The target is a bacterial insertion element protein of the IS3 family.

Target sequence: MQVGRDRLFSILRERRLLVARKRAYHKTTDSHHRFRRHPNLLKPGPDQVVPSGPEQVWVADITYLPTQEGVAYLSLVTDAYSRKIVGYHVHESLHTESVAQALRRAVRQRQTVQPLIHHSDRGSQYCSGLYQALHAKHDIRCSMTDGYDCYQNALAERVNGILKTELLLQRPQDLAQAKKMVSESVAIYNRERPHLSLRYQTPDAMHRAFG

Starting binder sequence: SEAELAMYRYAARIVRRHFDHHLGDEAPSMSSEEIEEDYAELIRFIYPDFSEDDVEAVLEILR

Here is the predicted structure of the unmutated complex.
């Protein structure tokens, strides 16, 4: 029907400007802190950790997810080897407990006890006692970007870009719709999205190859 | 190649899902040049780096 088609393209044209801004670095917290400084274990060099399989390195990020009625955030935990989103949470608050739900969900899916590194920026949520207690509880080593954003979390930015440009084309009405849209999008991404860096395998296929 | 075909199949599925979602799970068939151009426009919007050959490859799968 022409009316329905015209509405879809109108929405897509309106969102074109939002897609073009995907390259911007988003700072979700103030990193002027007295928290313990954690090394960057992914920094290029002789001590660089490079994953050889799933559940060795996870990267975490918080991205803005605007709705028609307000503000939402998406916390993601992504496996650096398989590109699989292993944990996510859509939330209205930047309180650490909300951000930590993504890590709790990732840990719940964990299939191995091998050494695991969690890499993020130096945001206050990731540095907090609550979040670090989850690392200690599950024997996860903490890695963080260098100060003054010497590194961007490029994998996390790429995953955010894929979700927003391919799957989250329409702005959600509210938090409930945002949760539903993200849930469906993550499922499609993990199961079906081929990655050039994975020789066009999907995240789920690469994640299963190890386990 | 087989790898490129995998990406084109994924792209076709994503494009069809957006039409299905908007039209209540009914994507229009590729029965006219107008509808085909609507699909092509959406492919270019989602994948702006696709060449016209890439777009045509996706359209072939949608047909």
């Amino acid at each position: 029907m022409q009316v329905g088609r015209d509405r879809l393209f109108s929405i897509l044209r309106e969102r074109r400007l939002l897609v073009a801004r995907k390259r911007a670095y988003h700072k979700t917290t103030d990193s002027h802190h007295r928290f313990r400084r954690h090394p960057n274990l992914l920094k290029p060099g002789p001590d660089q950790v490079v994953p050889s399989g799933p559940e060795q390195v996870w990267v975490a990020d918080i991205t803005y997810l605007p709705t028609q009625e307000g503000v939402a955030y998406l916390s993601l935990v992504t496996d650096a080897y398989s590109r699989k989103i292993v944990g996510y949470h859509v939330h209205e608050s930047l309180h650490t407990e909300s951000v930590a739900q993504a890590l709790r969900r990732a840990v719940r899916q964990r299939q191995t006890v091998q050494p695991l590194i969690h890499h993020s920026d130096r945001g206050s949520q990731y540095c907090s006692g609550l979040y670090q207690a989850l690392h200690a509880k599950h024997d996860i080593r903490c890695s963080m970007t260098d100060g003054y954003d010497c590194y961007q979390n490029a994998l996390a930015e790429r995953v955010n870009g894929i979700l927003k440009t391919e799957l989250l084309l329409q702005r959600p009405q509210d938090l409930a719709q945002a949760k539903k849209m993200v849930s469906e999008s993550v499922a499609i991404y993990n199961r079906e999205r081929p990655h050039l860096s994975l020789r066009y395998q999907t995240p789920d296929a690469m994640h299963r190859a190890f386990g | 190649s087989e790898a490129e075909l995998a990406m084109y199949r994924y792209a076709a599925r994503i494009v069809r899902r957006h039409f299905d979602h908007h039209l209540g799970d009914e994507a229009p068939s590729m029965s006219s040049e107008e509808i085909e151009e609507d699909y092509a426009e959406l492919i270019r919007f989602i994948y702006p780096d696709f060449s016209e050959d890439d777009v045509e490859a996706v359209l072939e799968i949608l047909r």

All structures and binding outcomes here are computed predictions, with no experimental measurement behind them.

## Candidate 1: p.Tyr10Thr/p.Leu42Phe

Following p.Tyr10Thr/p.Leu42Phe, the binder is predicted to bind far more weakly than the starting design, which remains the baseline. Tyr10, in the binder's first helix, hydrogen-bonds to target Glu166 and rests against Glu192, Arg193 and Pro194. Leu42, in its second helix, meets target Leu12. The candidate cannot be placed reliably on the target. Threonine is probably too short to replace tyrosine, but either edit could be responsible.

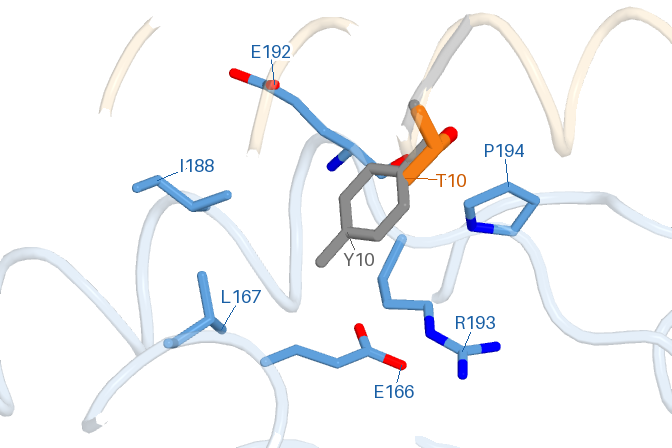
The p.Tyr10Thr edit is laid onto the baseline pose, with the old side chain gray, the new one orange, and target residues including Glu166 and Pro194 blue. Here and below, any dashes link polar atoms that lie close in one sampled model; the text counts only contacts that most of the models share.

## Candidate 2: p.Phe45Leu

The computed verdict on p.Phe45Leu is essentially unchanged binding. In the second helix, Phe45 lies against target Leu12 and Arg16, whereas leucine meets target Leu12 and Arg13. Binder Leu23 and Pro48 also pick up target Arg5 and Arg16, respectively. Either hydrophobic side chain apparently covers Leu12 adequately. The baseline keeps phenylalanine.

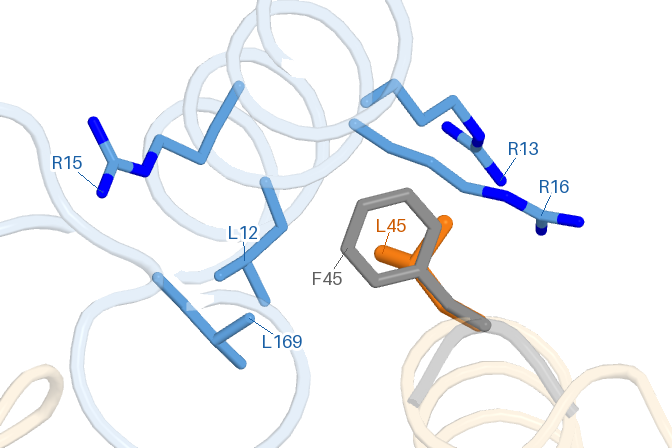
The p.Phe45Leu edit is shown with target Leu12, Arg13 and Arg16.

## Candidate 3: p.Tyr10Val/p.Arg13Lys

It seems that p.Tyr10Val/p.Arg13Lys, placed in the baseline, is unfavorable to predicted binding. Valine has neither tyrosine's ring nor its hydroxyl. Lysine keeps the positive charge with which binder Arg13 forms a salt bridge to target Glu192, but the pose is too uncertain to tell whether that bridge survives. Neither edit is kept.

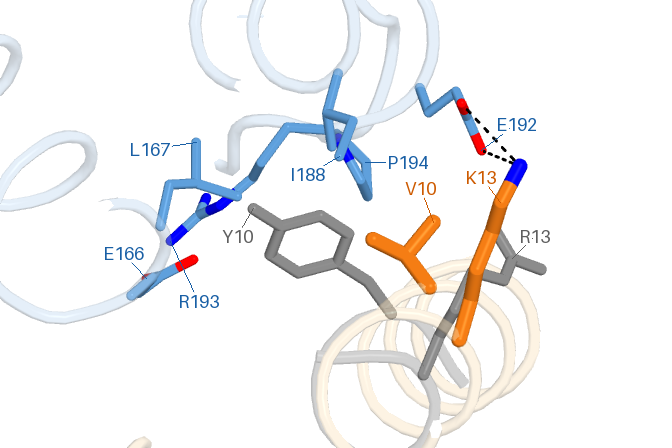
The p.Tyr10Val/p.Arg13Lys edits appear beside target Glu166, Glu192 and Pro194.

## Candidate 4: p.Tyr10Val

Following p.Tyr10Val alone, the binder is expected to bind far more weakly, so the baseline stands. No dependable pose emerges, but this single edit points to the importance of tyrosine's reach to target Glu166 and its broad ring surface. The loss is larger than when Lys13 accompanies valine, a difference the contacts cannot explain.

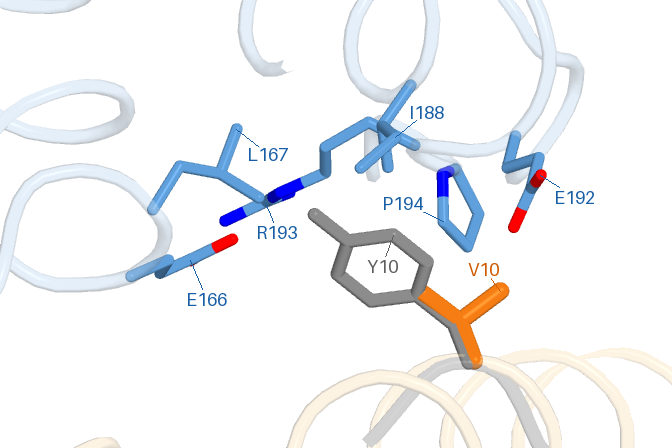
The p.Tyr10Val edit is overlaid on the baseline pose near target Glu166, Arg193 and Pro194.

## Candidate 5: p.His22Arg

The verdict on p.His22Arg is improved predicted binding. His22, in the first helix, touches target Leu8. Arginine instead lies along target Gln170 and hydrogen-bonds to it. This polar contact plausibly outweighs the cost of bringing a positive charge close to target Arg7. The candidate becomes the baseline.

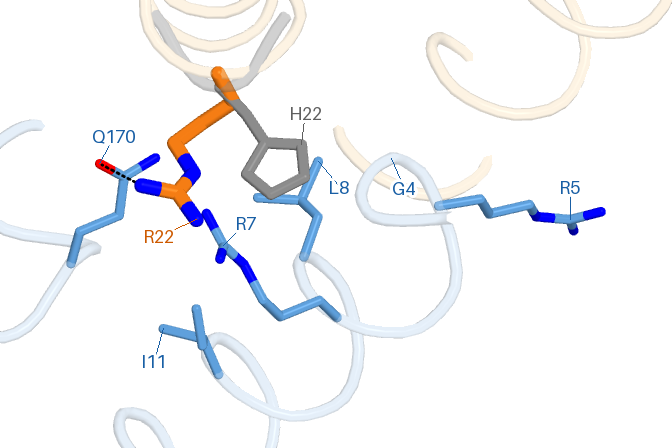
The p.His22Arg edit is shown with target Arg7, Leu8 and Gln170.

## Candidate 6: p.Tyr10Ile/p.His18Thr

Placed in the baseline, p.Tyr10Ile/p.His18Thr seems highly unfavorable to modelled binding. His18, in the first helix, hydrogen-bonds to the backbone of target Glu166 and touches Leu167 and Leu169. Both edits therefore replace hydrogen-bond partners of Glu166 with shorter, branched residues. That may explain the loss, although there is no trustworthy pose and their effects cannot be separated. Both are dropped.

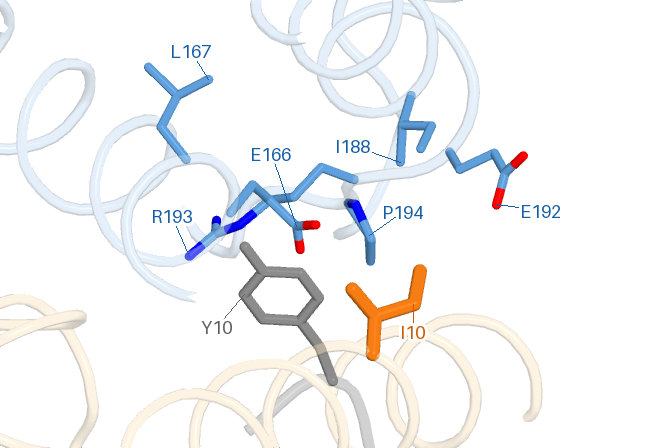
The p.Tyr10Ile edit appears with target Glu166, Leu167 and Pro194.

## Candidate 7: p.Glu26Asp

Following p.Glu26Asp, the binder is predicted to bind about as strongly as before. Glu26, late in the first helix, only grazes target Met1 and Gly4, and the shorter aspartate makes no consistent contact, suggesting a peripheral position. Binder Arg22 also loses its contacts with target Gln170 at no evident cost, a reason to treat the explanation for candidate 5 cautiously. The baseline retains Glu26.

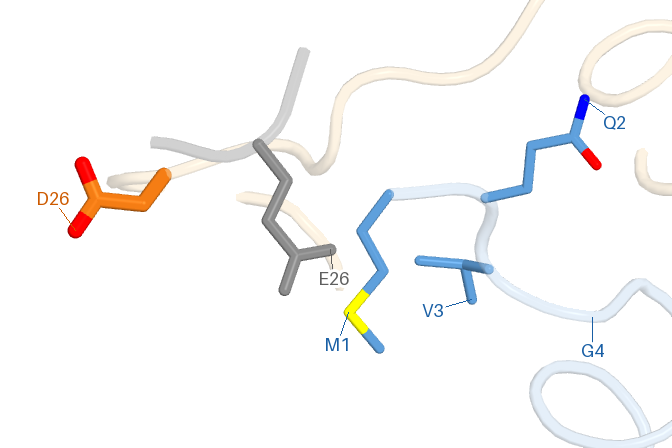
The p.Glu26Asp edit is shown near target Met1 and Gly4.

## Candidate 8: p.Tyr10His/p.Glu37Gln

The computed verdict on p.Tyr10His/p.Glu37Gln is greatly reduced binding. Histidine is aromatic and polar, but may be too short to reach target Glu166. Glu37, in the second helix, merely brushes target Arg5, so position 10 is the likelier cause, though paired edits and an unreliable pose leave this open. The baseline is unchanged.

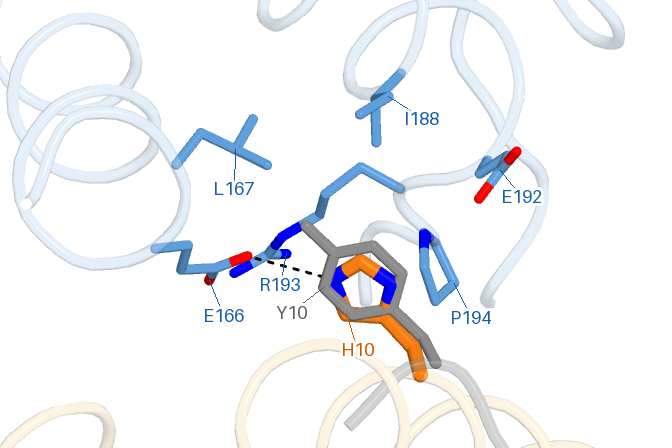
The p.Tyr10His edit appears beside target Glu166, Glu192 and Pro194.

## Candidate 9: p.Ala3Gly

It seems that p.Ala3Gly is favorable to predicted binding, and it joins the baseline. Ala3, early in the first helix, sits against target Tyr200, which glycine hardly reaches. Meanwhile, binder Met7 regains a contact with Tyr200 seen in the starting design, and binder Arg22 meets target Leu8. Glycine usually destabilizes helices, but near the terminus, removing a methyl group may let neighboring residues settle at little cost.

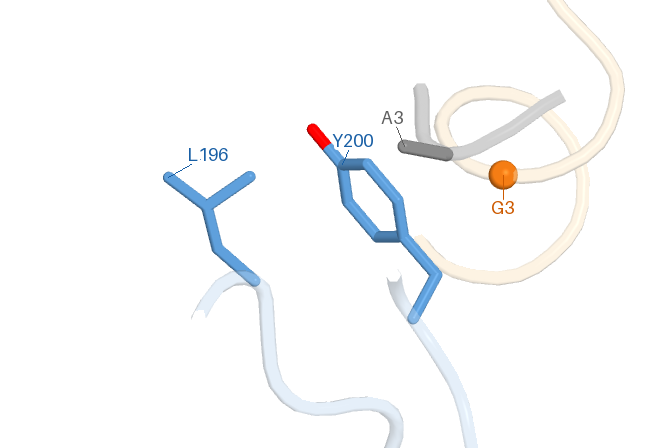
The p.Ala3Gly edit is shown with target Leu196 and Tyr200.

## Candidate 10: p.Tyr10Asp/p.Glu34Tyr

Following p.Tyr10Asp/p.Glu34Tyr, the binder is expected to bind far more weakly, and neither edit is kept. Its placement is uncertain, but aspartate would remove the ring and put negative charge near target Glu166 and Glu192, probably causing repulsion. Glu34, in the second helix, has only marginal contact with target Arg5 in the baseline, and the effect of replacing it is not isolated.

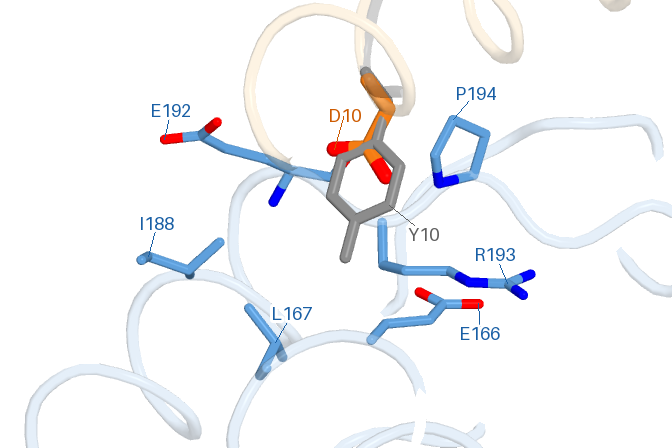
The p.Tyr10Asp edit is laid onto the baseline pose beside target Glu166 and Glu192.

## Candidate 11: p.Ile46Gln

The verdict on p.Ile46Gln is sharply reduced predicted binding. Ile46, at the end of the second helix, nestles against target Glu166 and Leu169. Glutamine trades these contacts for a hydrogen bond to the backbone of target Thr165. Binder Ile14 gains contact with Glu166, but binder His18 loses its hydrogen bond to that residue and Tyr47 no longer leans on it. The new bond apparently cannot repay the disturbed packing, and Ile46 stays.

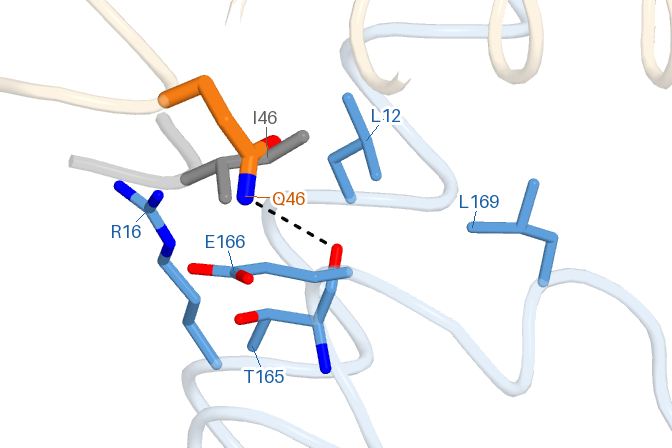
The p.Ile46Gln edit appears with target Thr165, Glu166 and Leu169.

## Candidate 12: p.Arg22His/p.Asp38Glu

Placed in the baseline, p.Arg22His/p.Asp38Glu seems favorable to computed binding, and both edits are carried forward. Where Arg22 touches target Leu8, the restored histidine meets Ile11 and hydrogen-bonds to the backbone of Leu169. In the second helix, Asp38 contacts target Phe9 and forms a salt bridge with Arg5, whereas glutamate only skims Leu8.

Binder Ile14 now reaches target Glu166, and binder Arg17 hydrogen-bonds to the backbone of target Leu167 and touches Leu169, which binder Ile46 releases. The first helix may thus sit better along this target loop, though neither edit can take sole credit.

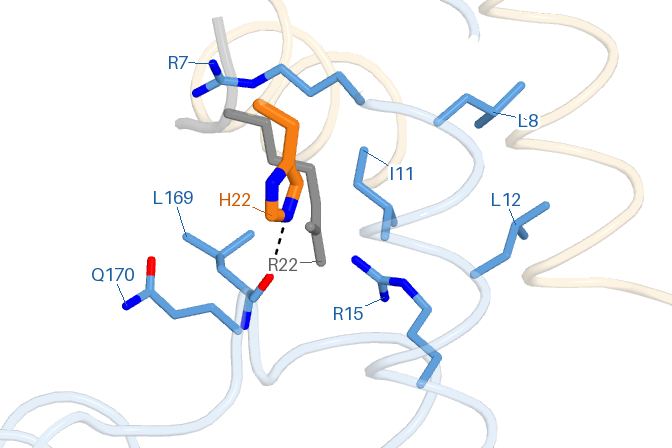
The p.Arg22His edit is shown with target Leu8, Ile11 and Leu169.

## Candidate 13: p.Tyr10Trp/p.His18Asn

Following p.Tyr10Trp/p.His18Asn, the binder is predicted to bind far more weakly, so the baseline stands. Tryptophan preserves tyrosine's contacts and adds target Leu167 and Ile188. Asparagine keeps the hydrogen bond His18 now makes to target Arg15, but loses the Glu166 backbone and Leu169. Binder Met7 and Arg17 also part from target Pro194 and Ile188, respectively. The larger ring may displace its neighbors, asparagine may be too short, or both.

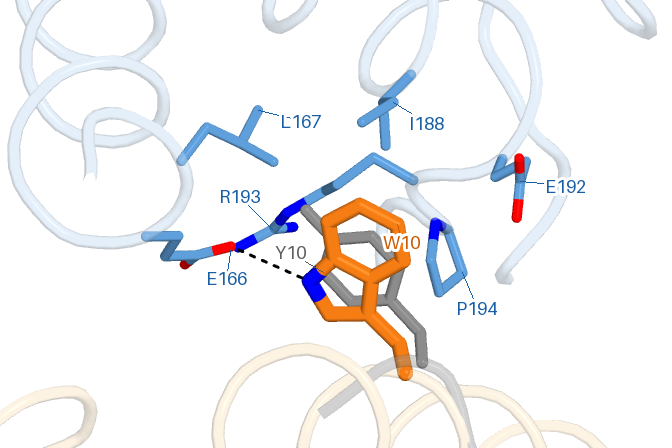
The p.Tyr10Trp edit appears among target Glu166, Leu167, Ile188 and Pro194.

## Candidate 14: p.His22Gln

The modelled verdict on p.His22Gln is reduced binding. Glutamine hydrogen-bonds to target Gln170 but gives up histidine's contacts with Ile11 and the Leu169 backbone. Binder Ile14 and Arg17 lose their recent gains, although binder Ile46 recovers Leu169. In this setting, histidine's compact ring appears to seat the first helix better, and it is retained.

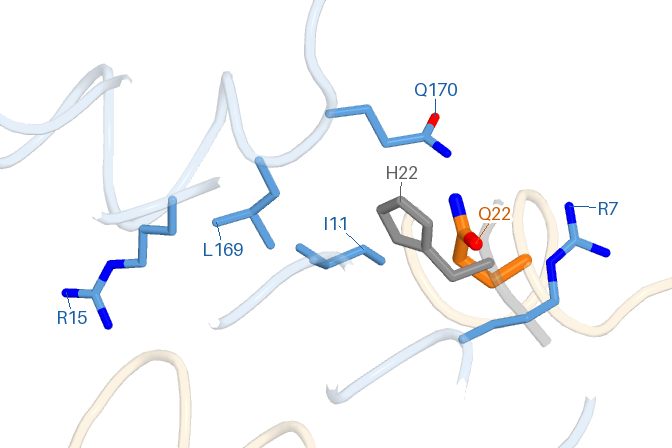
The p.His22Gln edit is shown with target Ile11, Leu169 and Gln170.

## Candidate 15: p.Met7Glu/p.Glu26Arg

It seems that p.Met7Glu/p.Glu26Arg is strongly unfavorable to predicted binding, and both edits are dropped. Met7, in the first helix, spans target Pro194 and Tyr200, while glutamate keeps only Tyr200. Either residue at position 26 scarcely reaches target Val3. Binder Ile14 loses target Glu166, and binder Arg17 and His21 lose target Leu169, despite added contacts from binder Arg13 and Ile46. A charge against a largely nonpolar patch is the likelier problem, but the edits are not tested separately.

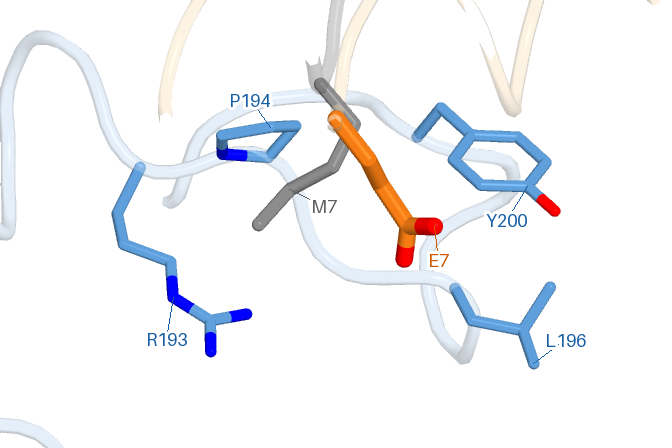
The p.Met7Glu edit appears beside target Pro194 and Tyr200.

## What the predictions favor

The best design is candidate 12, which is predicted to bind far better than the start. Because position 22 returns to histidine, its net change is p.Ala3Gly/p.Asp38Glu.

Final binder sequence: SEGELAMYRYAARIVRRHFDHHLGDEAPSMSSEEIEEEYAELIRFIYPDFSEDDVEAVLEILR

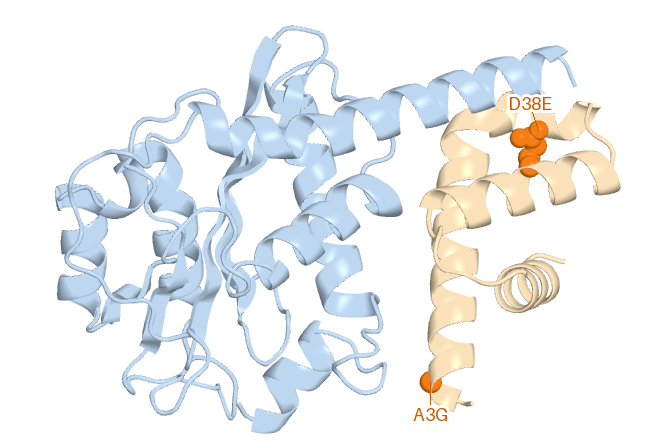
The final complex shows the target in pale blue and the binder in pale orange, with orange spheres marking p.Ala3Gly/p.Asp38Glu.

The predictions favor a binder whose first helix engages the target from Glu166 to Gln170 and from Glu192 to Pro194. Tyrosine at binder position 10 is the clearest preference, combining a hydrogen bond with a broad ring surface. Every candidate replacing it fares worse, although only valine is tested alone. Binder His18 and the nonpolar Met7 also look worth keeping, on evidence from paired edits, while binder Arg13 supplies a salt bridge and Arg17 a bond to the target backbone.

The preference at position 22 appears to depend on context: arginine beats histidine in the starting design, but the best design has histidine alongside Gly3 and Glu38, and glutamine does worse there. Glycine is favored over alanine at position 3. In the second helix, the predictions favor hydrophobic Ile46 and accept phenylalanine or leucine at position 45.

They argue against short or acidic residues at position 10, polar glutamine at 46 and probably negative charge at 7. Added contacts are no guarantee of improvement when they come at the expense of those around target Glu166.